# Designing a minibinder against a helix-turn-helix regulator

A phenylalanine stands out on one helix of the target, a helix-turn-helix transcriptional regulator from Agrobacterium pusense, with leucines to one side and a pair of tryptophans to the other. The binder facing it has 77 residues.

Target: MPGTNEGMILRAAMDEIVAHGLDVARIDTIARRAESNKRMIYHHFGDKEGLYLQVLDRAFEKMRTWWSFR

Starting binder: MSDEARARLRRRTVRTIEELRRAGVISDREAADGIALFDMIARKARVPKDSPEGVDLDRRIRAGLKRVFAIVERVLA

Folding the sequences together gives this model.
């Protein structure tokens, strides 16, 4: 999909956490699934904290978007 | 991430959570769980990884993530 690297990274992170849990979710694996790299993840999110907090924010936003279109 | 960026993100996340709660999409407890999870992740980044607090936060964050993604799965089902 021609989308933002940020969107692809968030989707990959959500998938990895759901599949393997937070402790097993690896930045390297997330980067590969998003067709990206560690540097790009840190560029968009700063650090692991930033990535996980934005994943959480995105999860709730996804529910809000779903509800708003019903 | 910076304190300013974290504060901005927290405001957005909490606003979204409160909207969902007020609309009845998630319960009061589920909203509280989401906010607590945000704060635990932010706190973990500031404590030594192998400290007793850090280890405890790891366990609590893992449990909290399971609960939040169960909420997502239920709502979007």
């Amino acid at each position: 999909m021609p989308g933002t690297n940020e969107g692809m990274i968030l989707r990959a992170a959500m998938d990895e956490i759901v599949a393997h849990g937070l402790d097993v979710a690896r930045i390297d694996t997330i980067a590969r699934r998003a067709e990206s790299n560690k540097r790009m993840i840190y560029h968009h999110f700063g650090d692991k904290e930033g990535l996980y907090l934005q994943v959480l924010d995105r999860a709730f936003e996804k529910m809000r978007t779903w509800w708003s279109f019903r | 991430m910076s304190d300013e960026a974290r504060a901005r993100l927290r405001r957005r996340t909490v606003r979204t959570i409160e909207e969902l709660r007020r609309a009845g999409v998630i319960s009061d407890r589920e909203a509280a769980d989401g906010i607590a999870l945000f704060d635990m992740i932010a706190r973990k980044a500031r404590v030594p990884k192998d400290s007793p607090e850090g280890v405890d936060l790891d366990r609590r964050i893992r449990a909290g993530l399971k609960r939040v993604f169960a909420i997502v799965e239920r709502v979007l089902a």

All structures and binding effects here are inferred by computation, not observed in experiments. Each mutant is built on and compared with the best design so far, and its substitutions carry forward only if predicted binding improves.

## M1E, I26P and L76A

Problem: Judge the M1E, I26P, L76A mutant: does predicted binding drop?

Solution: Yes, it drops. Binder M1 meets target D47, E49 and G50, whereas E1 holds no steady contact. P26 loses a faint touch, and A76 only grazes target W66, where leucine also reaches K62 and M63. Losses at both ends of the chain may contribute.

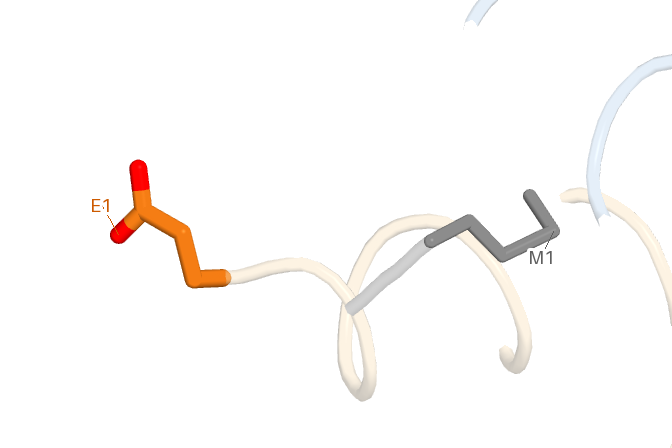
M1E, with the old binder overlaid on the new pose, shows the old side chain in gray and the new in orange; target residues, blue elsewhere, are too distant to appear. The close-ups each come from a single predicted structure, whose polar contacts are dashed; the text goes by what most predictions agree on, which may be fewer bonds.

## I17D and E19I

Problem: Is the I17D, E19I mutant predicted to be the better binder?

Solution: No, it is predicted to be comparable. Binder position 17 loses most of its contact with target F60, while I19 settles against target R64. The loss and gain may offset each other.

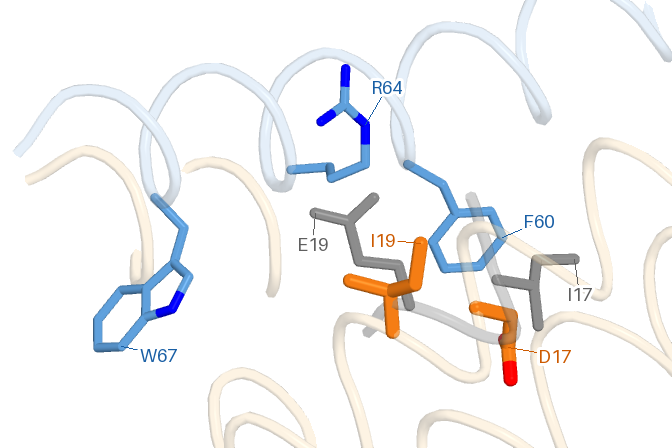
E19I and I17D with target F60, R64 and W67.

## R62N

Problem: How does R62N look for binding?

Solution: Unremarkable, with predicted binding unchanged. The binder's arginine has no steady partner and asparagine only brushes target L22, so little seems to be lost or gained.

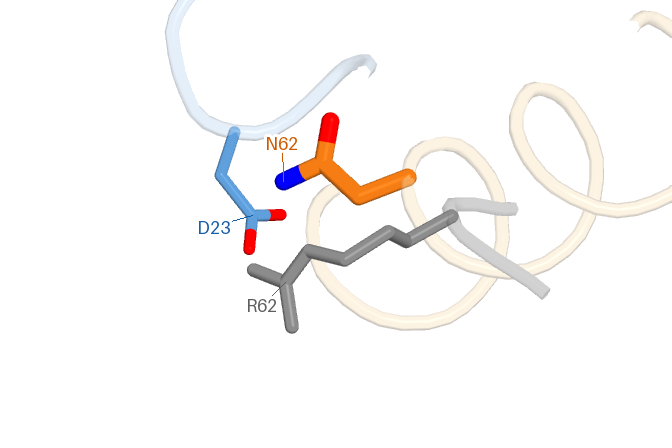
R62N with target D23.

## R62H, L65F and I71Q

Problem: Is the binder expected to bind better with R62H, L65F and I71Q?

Solution: Yes, better, and all three carry forward. Two previously idle binder positions engage: H62 rests on target G21, and F65 reaches target I17, L22, Y52 and L56. Position 71 keeps its contact with target M63. The phenyl ring plausibly fills a hydrophobic patch beyond leucine's reach, though its share is not isolated.

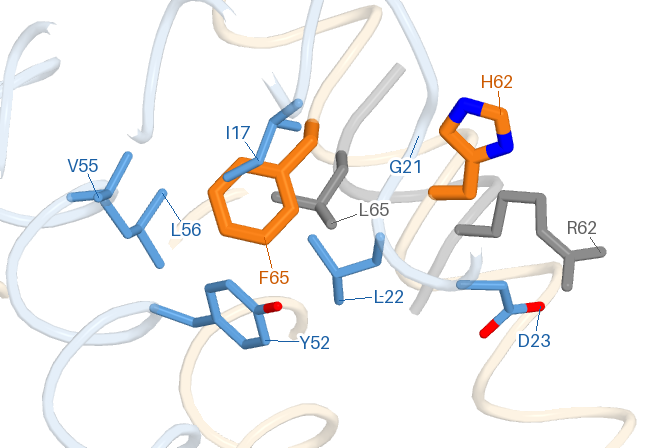
R62H and L65F with target I17, G21, L22, Y52 and L56.

## I17T and F38I

Problem: Judge the I17T, F38I mutant: does modelled binding drop?

Solution: Yes, it drops. Binder position 17 still touches target F60. Binder F38 spans target L53 and L56, but I38 reaches only L53. Thinner hydrophobic coverage is a likely cause, although either substitution could contribute.

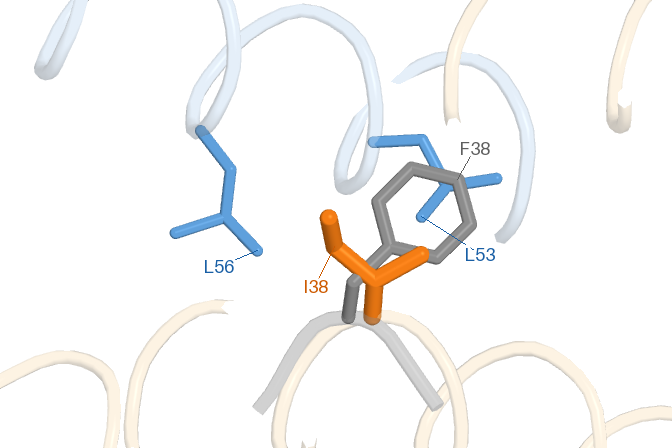
F38I with target L53 and L56.

## R12E, E19D and L20F

Problem: Is the R12E, E19D, L20F mutant predicted to be the better binder?

Solution: No, it is predicted to be worse. Binder D19 preserves a salt bridge to target R64, and F20 adds contact with target W67. However, E12 gives up the bridge to target D57 and may repel that acid. The bulkier F20 could also carry a cost.

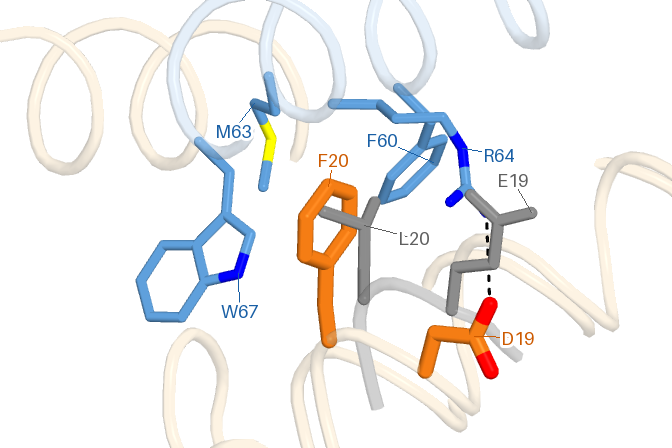
L20F and E19D with target F60, M63, R64 and W67.

## A23V and D58N

Problem: How do A23V and D58N look for binding?

Solution: Promising: predicted binding improves, and both carry forward. Binder D58 sits near target D23, another negative charge. Neutral N58 removes that pairing and hydrogen-bonds to the backbone of target L22 and D23, a plausible source of the gain. Binder V23 lies against target W67, as alanine does.

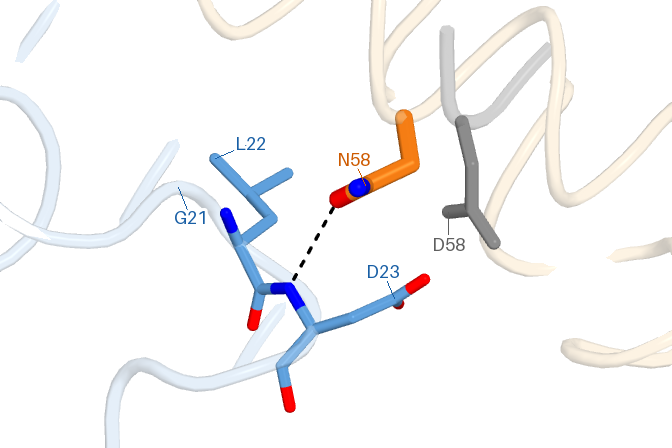
D58N with target G21, L22 and D23.

## F69Y

Problem: Is the binder expected to bind better with F69Y?

Solution: Yes, better, and Y69 joins the best design so far. Either ring, on the binder's third helix, covers target M14 and V18, and binder F65 now touches M14 too. Packing may tighten, but no contact reveals a role for the hydroxyl.

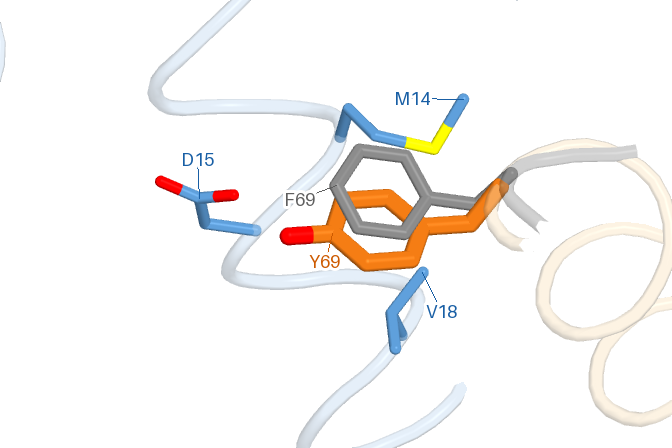
F69Y with target M14, D15 and V18.

## T13Y and I41K

Problem: Judge the T13Y, I41K mutant: does predicted binding drop?

Solution: Yes, it drops sharply. Binder Y13 touches more residues but loses threonine's hydrogen bond to target D57. Binder position 41, previously against target L53, now puts a lysine among target L22, Y52 and L53. Burying a charge is probably costly, though the tyrosine may share the blame.

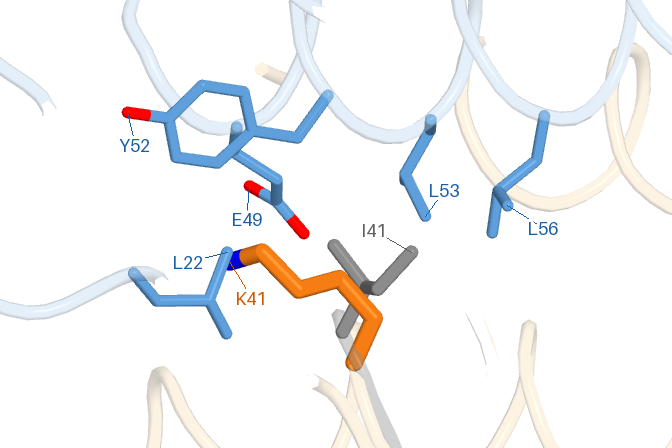
I41K with target L22, E49, Y52, L53 and L56.

## I61Y

Problem: Is the I61Y mutant predicted to be the better binder?

Solution: No, it is predicted to be far worse. Binder I61 nestles against target L22, whereas tyrosine merely skims target Y52. Binder K44, K49 and N58 also lose contacts with target L22 or D23, suggesting that the large ring unsettles the fit along this loop.

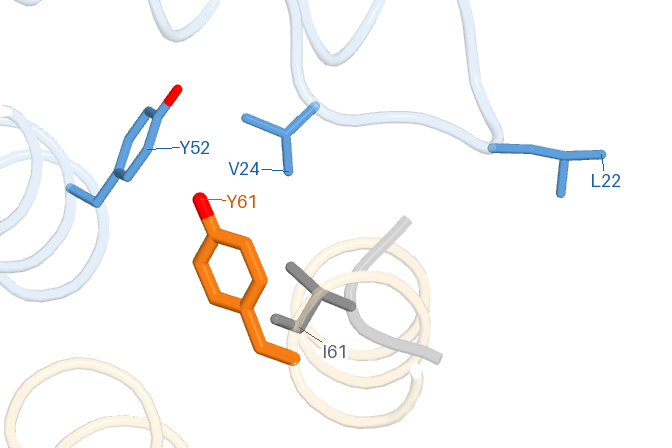
I61Y with target L22, V24 and Y52.

## Y69I

Problem: How does Y69I look for binding?

Solution: Poor; computed binding deteriorates. Isoleucine keeps target V18 but loses M14. A short, branched side chain apparently cannot span the two as a ring can.

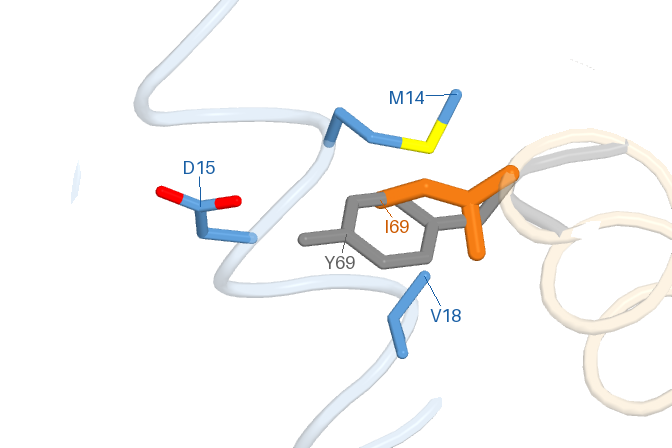
Y69I with target M14, D15 and V18.

## Q71N and V75A

Problem: Is the binder expected to bind better with Q71N and V75A?

Solution: No, about the same. Both shortened side chains still meet target M63, although position 75 lets go of target W66. That contact, near the binder's end, seems dispensable.

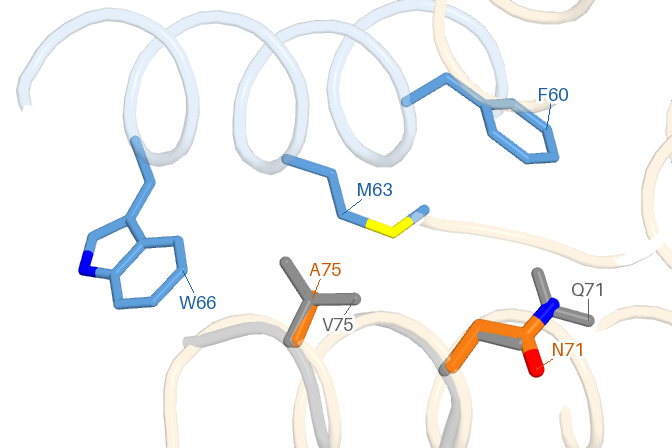
V75A and Q71N with target F60, M63 and W66.

## R12M

Problem: Judge the R12M mutant: does predicted binding drop?

Solution: No, it holds steady. The salt bridge to target D57 gives way to a faint touch, while binder T16 gains a hydrogen bond to target E61. The bridge may be worth little, or the new bond may compensate.

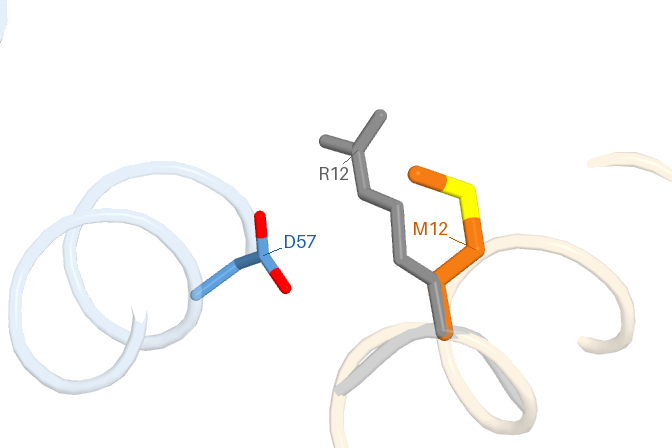
R12M with target D57.

## V23A and Y69H

Problem: Is the V23A, Y69H mutant predicted to be the better binder?

Solution: No, it is predicted to be comparable. Binder A23 still meets target W67, and H69 covers target M14 and V18 as tyrosine does. This fits a preference for a flat ring at position 69.

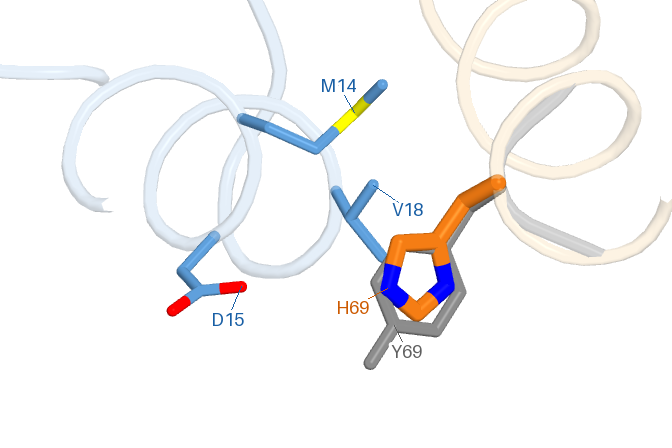
Y69H with target M14, D15 and V18.

## H62L, Y69V and L76M

Problem: How do H62L, Y69V and L76M look for binding?

Solution: Very poor; predicted binding deteriorates greatly. Binder H62 hydrogen-bonds to the backbone of target I17 and V18, which a leucine side chain cannot do. V69 loses target V18, and M76 loses target M63. Any of these losses may contribute.

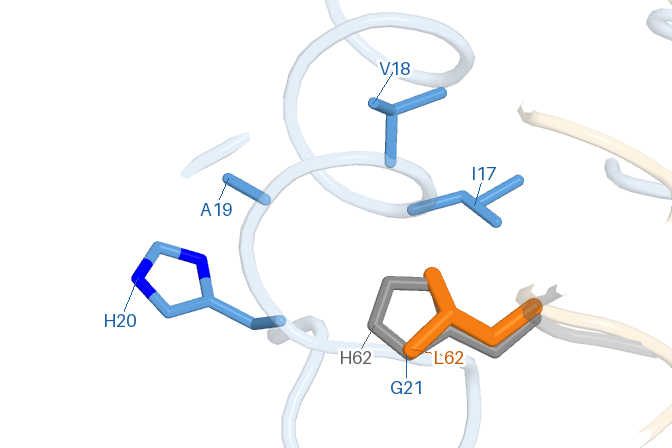
H62L with target I17, V18, A19, H20 and G21.

## T13N, L20M and A42L

Problem: Is the binder expected to bind better with T13N, L20M and A42L?

Solution: No, worse. Binder N13 lacks threonine's hydrogen bond to target D57, and M20 loses leucine's contact with target F60. L42 leans more firmly on target L53, apparently without making up the difference.

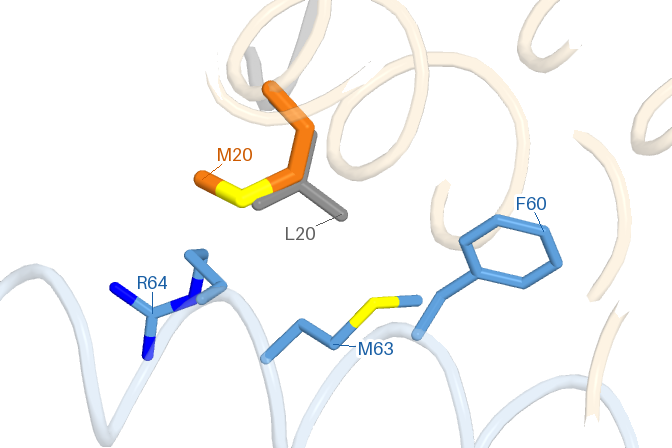
L20M with target F60, M63 and R64.

## V23A, N58K and Q71T

Problem: Judge the V23A, N58K, Q71T mutant: does modelled binding drop?

Solution: Yes, it drops. Binder positions 23 and 71 keep their partners. K58 trades asparagine's backbone hydrogen bonds for a salt bridge to target D23, while binder K44 loses its own bridge to that acid. The new charge pair may simply displace an existing one.

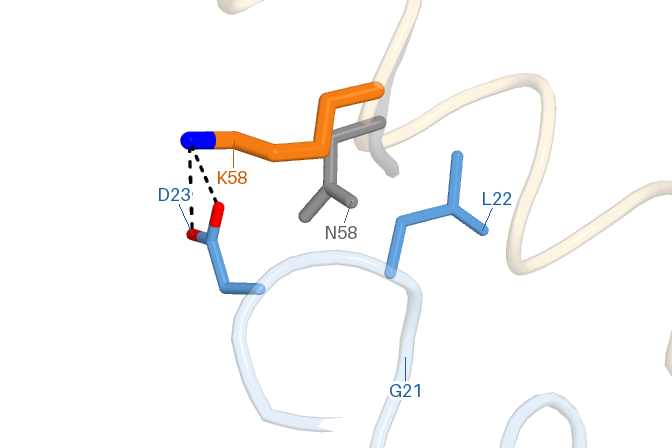
N58K with target G21, L22 and D23.

## L20I

Problem: Is the L20I mutant predicted to be the better binder?

Solution: No, it is predicted to be comparable. Both isomers lie against target F60, M63 and R64, so this surface seems to accept either branching pattern.

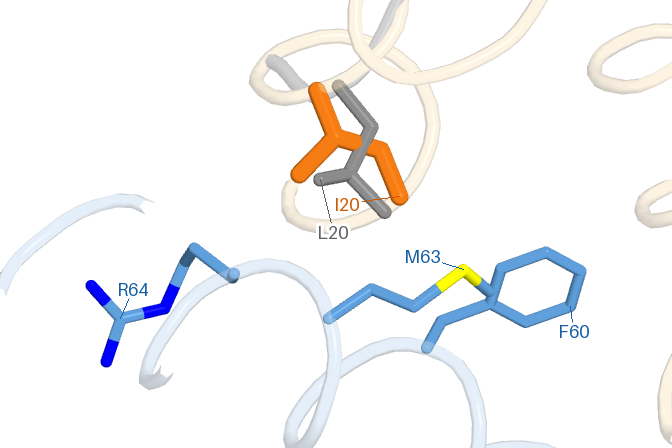
L20I with target F60, M63 and R64.

## R12L and I26V

Problem: How do R12L and I26V look for binding?

Solution: Unremarkable, with predicted binding unchanged. Binder L12 gives up the salt bridge to target D57, again suggesting that a neutral residue suffices. Binder loop position 26 stays peripheral, grazing target M63 but no longer F60.

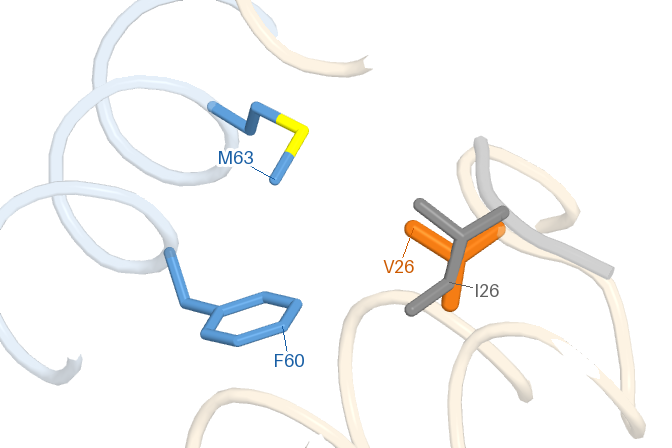
I26V with target F60 and M63.

## The final design

The overall best design carries A23V, D58N, R62H, L65F, F69Y and I71Q. It is predicted to bind far better than the start, with a confidently modelled interface.

Final binder: MSDEARARLRRRTVRTIEELRRVGVISDREAADGIALFDMIARKARVPKDSPEGVDLNRRIHAGFKRVYAQVERVLA

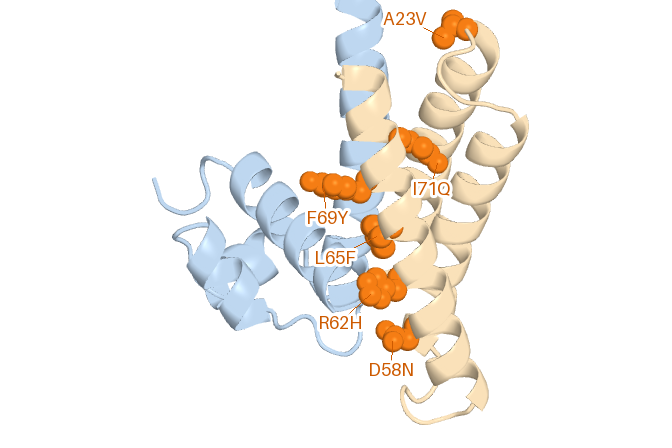
The final complex, with the target pale blue, the binder pale orange and side chains that differ from the start as orange spheres.

## What this target wants

The predictions favor a third binder helix fitted closely to the target stretch from M14 to D23. That means a neutral amide at 58 and histidine at 62 for backbone hydrogen bonds, isoleucine at 61, phenylalanine at 65, and a ring such as tyrosine at 69. Single substitutions support the choices at 61 and 69; the others rest on combined changes.

Elsewhere, the favored designs keep binder T13 bonded to target D57, leucine or isoleucine at 20 against target F60, and hydrophobic F38 and I41 over target L53. Binder positions 12, 23, 71 and 75 tolerate some change.

The predictions argue against a bulky ring at 61 or a short, branched residue at 69. More tentatively, they disfavor acids facing target D23 or D57, lysine at binder 41 or 58, and trading the hydrogen bonds at 13 or 62 for packing alone.